# Fitting a nanobody to a DUF6197 family protein

Covering a hydrophobic group is usually favorable, but burying a charge is costly unless it finds a partner. The target, a DUF6197 family protein from Actinomycetes, offers both kinds of group side by side on its helices and loops.

Target sequence: MNTAEILAKAADVIEKQGWAQGSFFERPTGDDGLPDLSIDARTCPVCARGGISVAVGQLPTFGDGAYVEADAIADWEVVATAEKVFADYLAAREGWPADRTMRPDIEYWNDTSERTAEEVVAALRDCASHVRDAV

Starting nanobody (VHH): QVQLQESGGGLVQAGGSLRLSCAASGNIFGISIYGWYRQAPGKEREFVAGITSVGTLYADSVKGRFTISRDNAKNTVYLQMNSLKPEDTAVYYCAAKDSSLYEIYWGQGTQVTVSS

A model of the two together, with the target as the first chain:
């Protein structure tokens, strides 16, 4: 998958599975009141970055998980590229500095109290369209 | 800026062993994953092994033969390669991912050649 395809798929993931704030994903609680570890994290509600990881089959933990399928392992570079492209798109849209060390990250934008799932989905799709048109 | 320096490549007979090293320097505090990739002539670069704070990852083609490890005091990542085959012949690249800056850093590569 290229960057535009990944970003469009991330929007579809969030629209289908739900959107998370304050965490990379939300695992449902089991009958015992504890997180249900039988549920695959890739099927849970995800933040914008979690959606990008899941779009390529990776766990929504930004590559720090102990378990990944072989095809998800192969996608480190493509995930980082898509994240970088989306971060730069958000920075341009928000008027943030070009220097990534001097600006808010994707999580800050995703977790802003007025943010909505619809806005996150639209931003991912708009970024995907922008990347396709630049080619 | 992060610099990665590979060493330990060379020529080895099939069935032999080799250990690669990758020394990391620069602004390494944001690095969440270190990994090894390889590229054979005329092929795309492929993932070999990765290491995070919580575990290790391997491509199916190297499971049980290769071991990735890390020495945090030396900021060095190792790839122990056992039971080497001619198909393991490639340039091996160290990689490091800074998840907070969305950056992947690459070493210059070290040649591994496995003769029959």
């Amino acid at each position: 998958m290229n960057t535009a395809e990944i970003l469009a798929k991330a929007a579809d993931v969030i629209e289908k599975q739900g959107w998370a704030q304050g965490s990379f994903f939300e695992r449902p609680t089991g009958d015992d009141g504890l997180p249900d570890l039988s549920i695959d994290a890739r099927t849970c509600p995800v933040c914008a970055r979690g959606g990008i990881s899941v779009a390529v089959g990776q766990l929504p933990t930004f590559g720090d998980g102990a378990y990944v399928e072989a095809d998800a392992i192969a996608d480190w570079e493509v995930v980082a590229t898509a994240e970088k492209v989306f971060a730069d798109y958000l920075a341009a849209r928000e008027g943030w500095p070009a220097d990534r060390t001097m600006r808010p990250d994707i999580e800050y934008w995703n977790d802003t109290s007025e943010r909505t799932a619809e806005e996150v989905v639209a931003a991912l799709r708009d970024c995907a369209s922008h990347v396709r048109d630049a080619v | 800026q992060v610099q990665l320096q590979e060493s330990g490549g060379g020529l080895v007979q099939a069935g032999g062993s080799l250990r690669l090293s990758c020394a990391a320097s620069g602004n390494i505090f944001g690095i969440s994953i270190y990994g090894w990739y390889r590229q054979a002539p005329g092929k795309e670069r492929e993932f070999v092994a990765g290491i995070t704070s919580v575990g290790t990852l391997y491509a199916d083609s190297v499971k049980g033969r290769f071991t990735i490890s890390r020495d945090n005091a030396k900021n060095t990542v190792y790839l122990q390669m056992n039971s080497l085959k001619p198909e393991d012949t490639a340039v091996y690249y160290c990689a490091a991912k800074d998840s907070s800056l969305y950056e992947i850093y690459w070493g210059q590569g070290t040649q591994v050649t496995v003769s029959s």

All structures and binding outcomes here are computed, not measured. Residues are numbered sequentially along each chain, and CDR1 to CDR3 are the nanobody's variable loops. Each trial is compared with the parent sequence, the best design so far. The starting design has no reliable predicted pose, so its contacts are unknown.

## Trial 1: G50K and T52R

Q: Does adding two positive charges to CDR2 with G50K and T52R compromise recognition of the target?

A: Yes, predicted recognition is compromised, and both mutations are dropped. No dependable pose emerges to explain why.

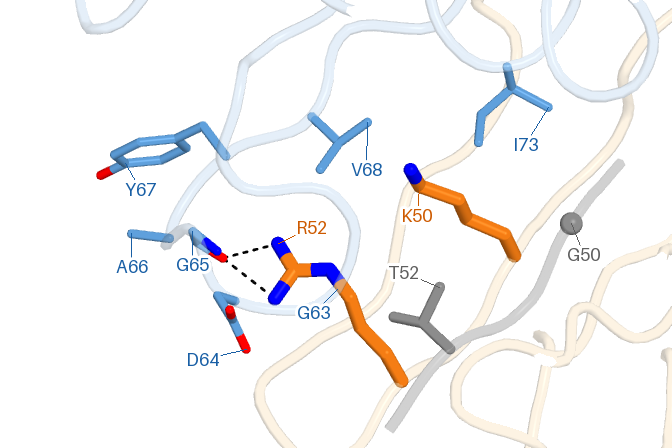
G50K and T52R near target Asp64, Tyr67 and Ile73, with old side chains gray, new ones orange and target residues blue. These views use one predicted model apiece and draw its polar contacts as dashes; the discussion ignores those that don't recur across predictions.

## Trial 2: G35Y

Q: Hypothetically, would G35Y, which adds an aromatic ring to CDR1, make binding worse or better?

A: Worse, by prediction. The binder's placement remains uncertain, and its Gly35 stays.

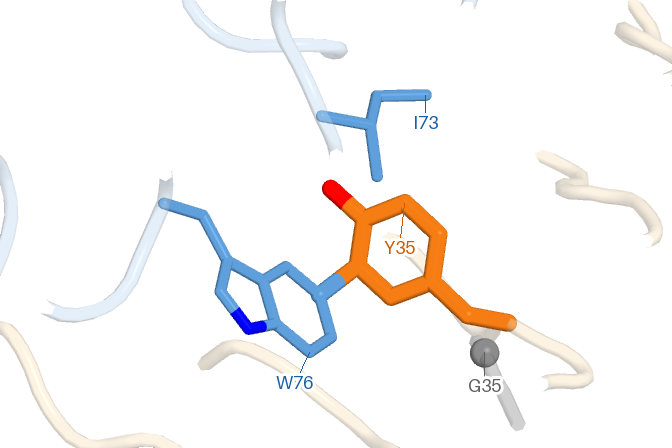
G35Y with target Ile73 and Trp76.

## Trial 3: Y34G and G35A

Q: Y34G removes a ring from CDR1, and G35A adds a methyl group next door. Does this sacrifice binding strength?

A: Yes, predicted strength falls, again without contacts to interpret. The parent sequence stands.

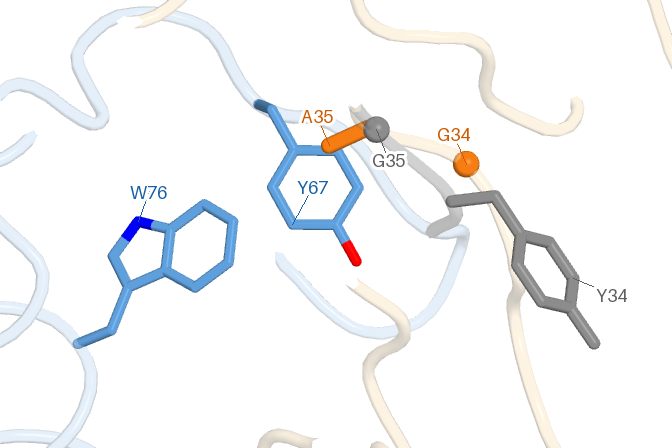
Y34G and G35A near target Tyr67 and Trp76, with the old binder laid onto the new pose.

## Trial 4: L101T

Q: Could you help me understand how L101T, which makes a CDR3 side chain smaller and more polar, affects recognition?

A: Predicted recognition improves, and L101T joins the parent sequence. A credible pose appears, with binder Thr101 against target Arg100 and Thr101. Threonine probably suits these polar neighbors better than leucine does.

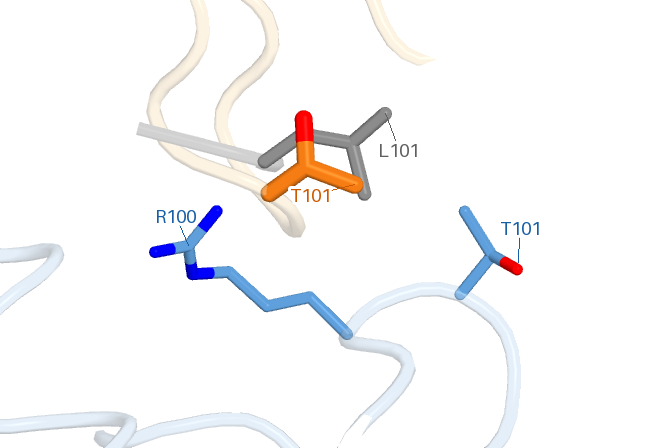
L101T with target Arg100 and Thr101.

## Trial 5: K97R

Q: Lys97 in CDR3 forms a salt bridge with target Glu83 but lies near the positive target Arg49. Does K97R compromise recognition?

A: Yes, severely in the prediction, so lysine stays. The pose becomes uncertain. Arginine keeps the charge, but its broader charged tip may be harder to accommodate beside target Arg49.

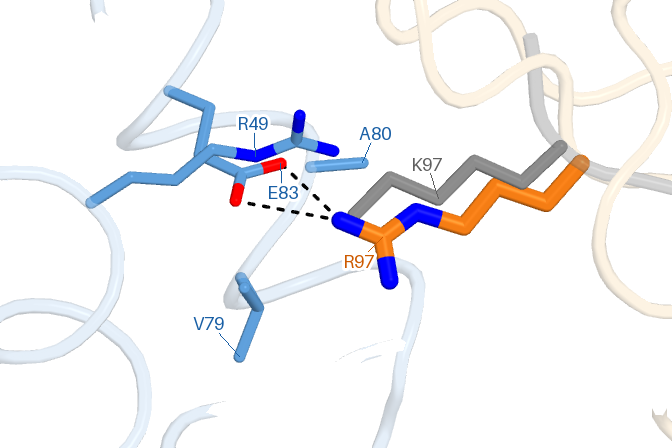
K97R with target Arg49, Ala80 and Glu83.

## Trial 6: Y58D and Y102E

Q: Tyr58 in CDR2 grazes target Ala70. Tyr102 in CDR3 rests against target Arg49, Glu83, Lys84, Ala87 and Ile106, and hydrogen-bonds to the backbone of that isoleucine. Would Y58D with Y102E make binding worse or better?

A: Predicted binding is far worse, no clear pose remains, and both are discarded. Replacing a well-packed ring with a negative charge near target Glu83 is a plausible cause, although neither mutation is tested alone.

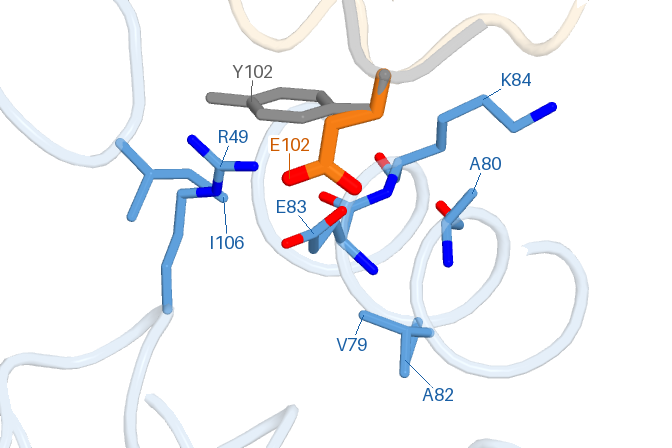
Y102E laid onto the earlier pose, near target Arg49, Glu83, Lys84 and Ile106.

## Trial 7: G35Y, G50D and Y58L

Q: Gly35 in CDR1 brushes target Trp76. In CDR2, Gly50 has no consistent partner and Tyr58 just reaches target Ala70. Do G35Y, G50D and Y58L sacrifice binding strength?

A: Yes, predicted strength drops sharply, and the parent sequence stays. The pose is unresolved. Side chains added at the two glycines may crowd the interface, but the three effects cannot be separated.

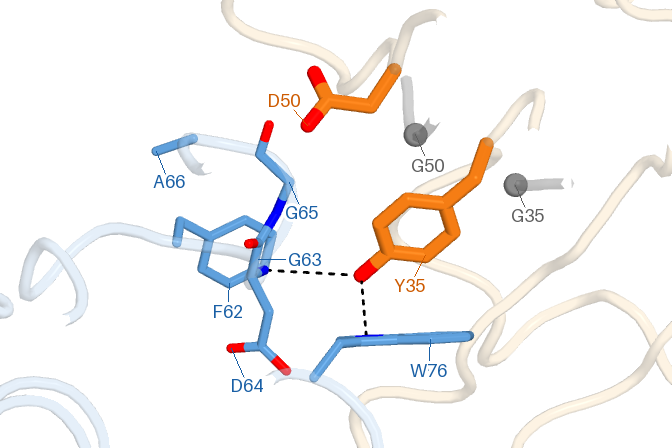
G35Y and G50D with target Phe62, Asp64 and Trp76.

## Trial 8: I33W and S100H

Q: Ile33 in CDR1 lies against target Phe62 and Trp76, while Ser100 in CDR3 skims target Asp105. How does enlarging both, with I33W and S100H, affect recognition?

A: Predicted recognition suffers, and neither is kept. The binder has no settled placement, perhaps because the added bulk does not fit.

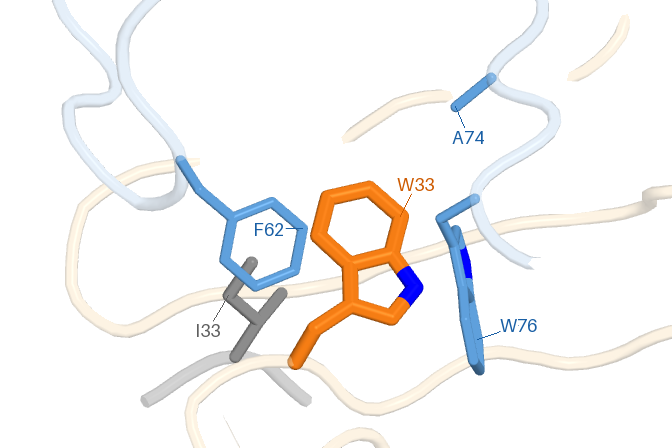
I33W with target Phe62, Ala74 and Trp76.

## Trial 9: I51F, K97M and S99D

Q: Ile51 in CDR2 makes no lasting target contact. In CDR3, Lys97 pairs with target Glu83, and the Ser99 backbone hydrogen-bonds to target Arg49. Do I51F, K97M and S99D compromise recognition?

A: Yes, predicted recognition is badly compromised, and all three are rejected. No trustworthy pose remains. Methionine cannot form the salt bridge, which may contribute.

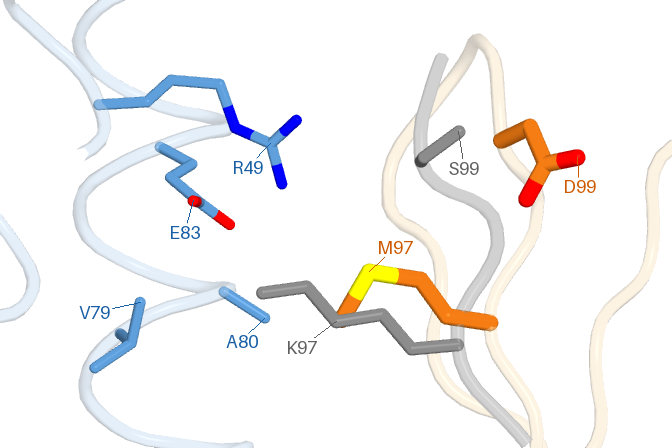
K97M and S99D laid onto the earlier pose, near target Arg49 and Glu83.

## Trial 10: I33P, V54R and L57G

Q: Binder Ile33 contacts target Phe62 and Trp76. In CDR2, Val54 meets target Gly63, and Leu57 meets target Phe62. Would I33P, V54R and L57G make binding worse or better?

A: Better, as modelled, and all three enter the parent sequence. The pose shifts. Binder Pro33 rests on target Trp76, binder Arg54 hydrogen-bonds to the target Gly65 backbone, and binder Gly57 grazes target Ala70 and Ile73.

The binder's framework Tyr37 also gains hydrogen bonds to target Asp75 and the target Glu77 backbone. The benefit may come from this reseating, though no single mutation can be credited.

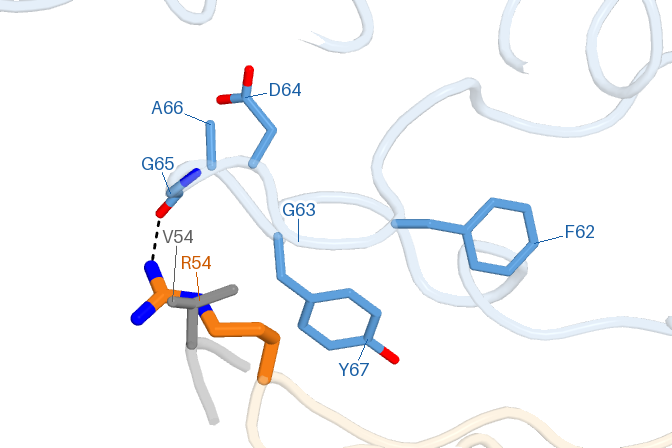
V54R with target Gly63, Asp64 and Gly65.

## Trial 11: P33V, R54G and G57L

Q: Binder Pro33, Arg54 and Gly57 make the contacts just described. Do P33V, R54G and G57L sacrifice binding strength?

A: Yes, much predicted strength is lost, and the parent sequence stands. Binder Val33 and Leu57 both contact target Phe62, but position 54 loses its hydrogen bond and binder Tyr37 loses its new ones. The added hydrophobic contact apparently cannot compensate.

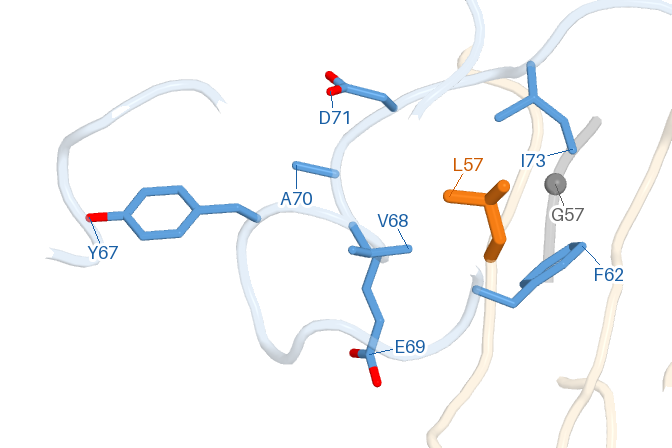
G57L with target Phe62, Val68 and Ile73.

## Trial 12: T56F

Q: Thr56 in CDR2 lightly touches target Ala70 and Ile73. Could you explain the effect of T56F on recognition?

A: Predicted recognition suffers greatly, so threonine stays. Binder Phe56 finds no stable partner, the pose moves, and binder Tyr37 loses its bonds to target Asp75 and the target Trp76 backbone. The ring may be too large for the previous arrangement.

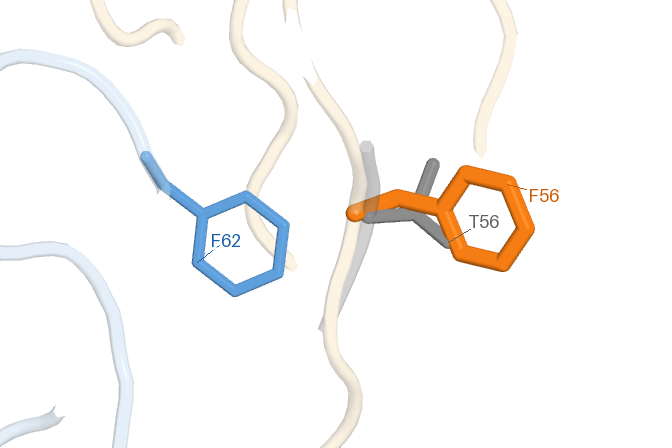
T56F near target Phe62, with the old binder laid onto the new pose.

## Trial 13: Y34M

Q: Tyr34 in CDR1 makes only glancing contact with target Trp76. Does Y34M compromise recognition?

A: No, predicted recognition is essentially unaffected, and the parent sequence is retained. Methionine makes the same faint contact, suggesting that the ring contributes little here.

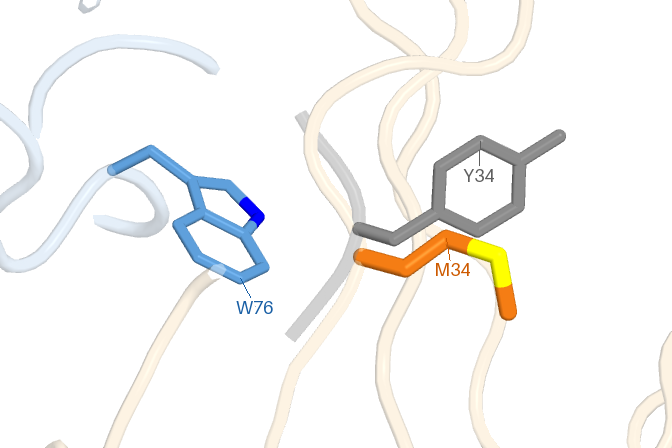
Y34M with target Trp76.

## Trial 14: R54G and K97Y

Q: Binder Arg54 bonds to the target Gly65 backbone. Binder Lys97 lies on target Trp76 and Ala80 and pairs with target Glu83, still close to target Arg49. Would R54G with K97Y make binding worse or better?

A: Far better, by prediction, and both are kept. Binder Tyr97 packs against target Phe62, Trp76 and Ala80 and hydrogen-bonds to target Glu83, while binder Gly54 brushes target Gly63 and Ala72. The backbones of binder Tyr34 and Thr56 gain hydrogen bonds to target Trp76 and Ala72, respectively, although binder Tyr102 and Ile104 lose some contacts.

Tyrosine plausibly adds aromatic packing and removes charge repulsion while keeping a polar partner. Neither mutation is tested alone, however.

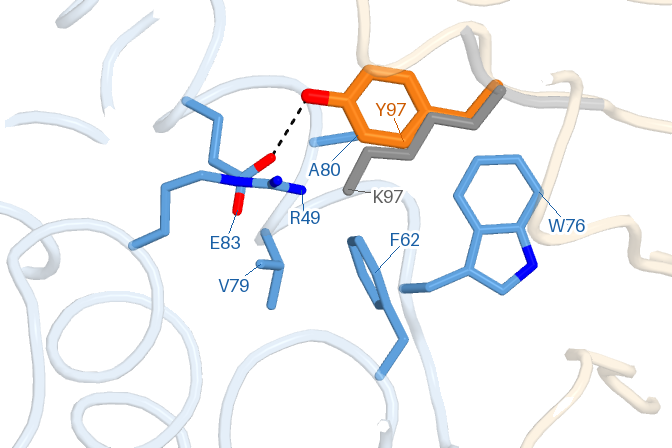
K97Y with target Arg49, Phe62, Trp76, Ala80 and Glu83.

## Trial 15: G50N and G57Y

Q: In CDR2, Gly50 skims target Ile73 and Trp76, and Gly57 skims target Asp71 and Ile73. Do G50N and G57Y sacrifice binding strength?

A: Yes, predicted strength falls steeply, and both glycines stay. The pose is no longer well defined, possibly because the new side chains block close approach to the target loop.

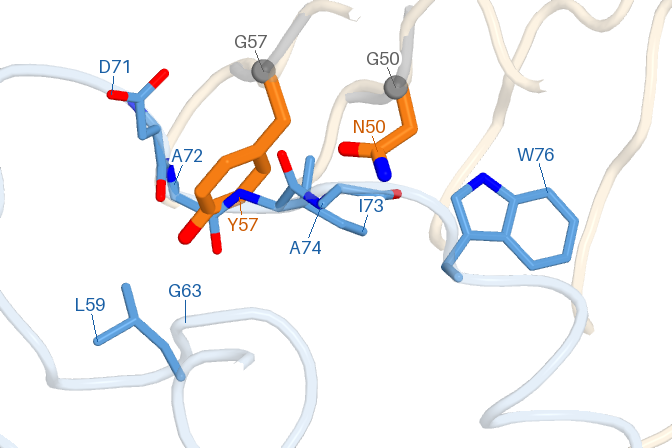
G50N and G57Y laid onto the earlier pose, near target Asp71, Ile73 and Trp76.

## What this target wants from a binder

The best design comes from trial 14 and is predicted to bind far better than the start. Its net mutations are I33P, V54G, L57G, K97Y and L101T.

Final sequence: QVQLQESGGGLVQAGGSLRLSCAASGNIFGISPYGWYRQAPGKEREFVAGITSGGTGYADSVKGRFTISRDNAKNTVYLQMNSLKPEDTAVYYCAAYDSSTYEIYWGQGTQVTVSS

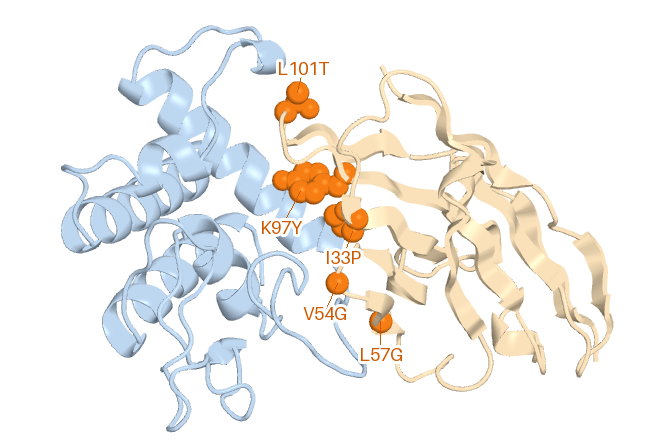
The final complex, with the target pale blue, the binder pale orange and side chains that differ from the start as orange spheres.

The predictions favor a binder that surrounds target Trp76 with nonpolar and aromatic groups, here binder Pro33, Tyr37, Ala95, Tyr97 and Ile104. Tyrosines suit this mixed surface because they both pack and hydrogen-bond: binder Tyr37 bonds to target Asp75, binder Tyr97 to target Glu83, and binder Tyr102 to the target Ile106 backbone.

Around this core, the favored design uses small polar threonines at binder positions 52, 56 and 101. Its charges find opposite partners, with binder Lys63 meeting target Asp71 and binder Glu103 meeting target Lys84 and Arg100.

The predictions disfavor arginine at binder position 97 and aromatic rings at 35 and 56. Less certainly, because those mutations come in groups, they favor glycine at 50 and 57 and argue against tryptophan at 33 or an acid at 102.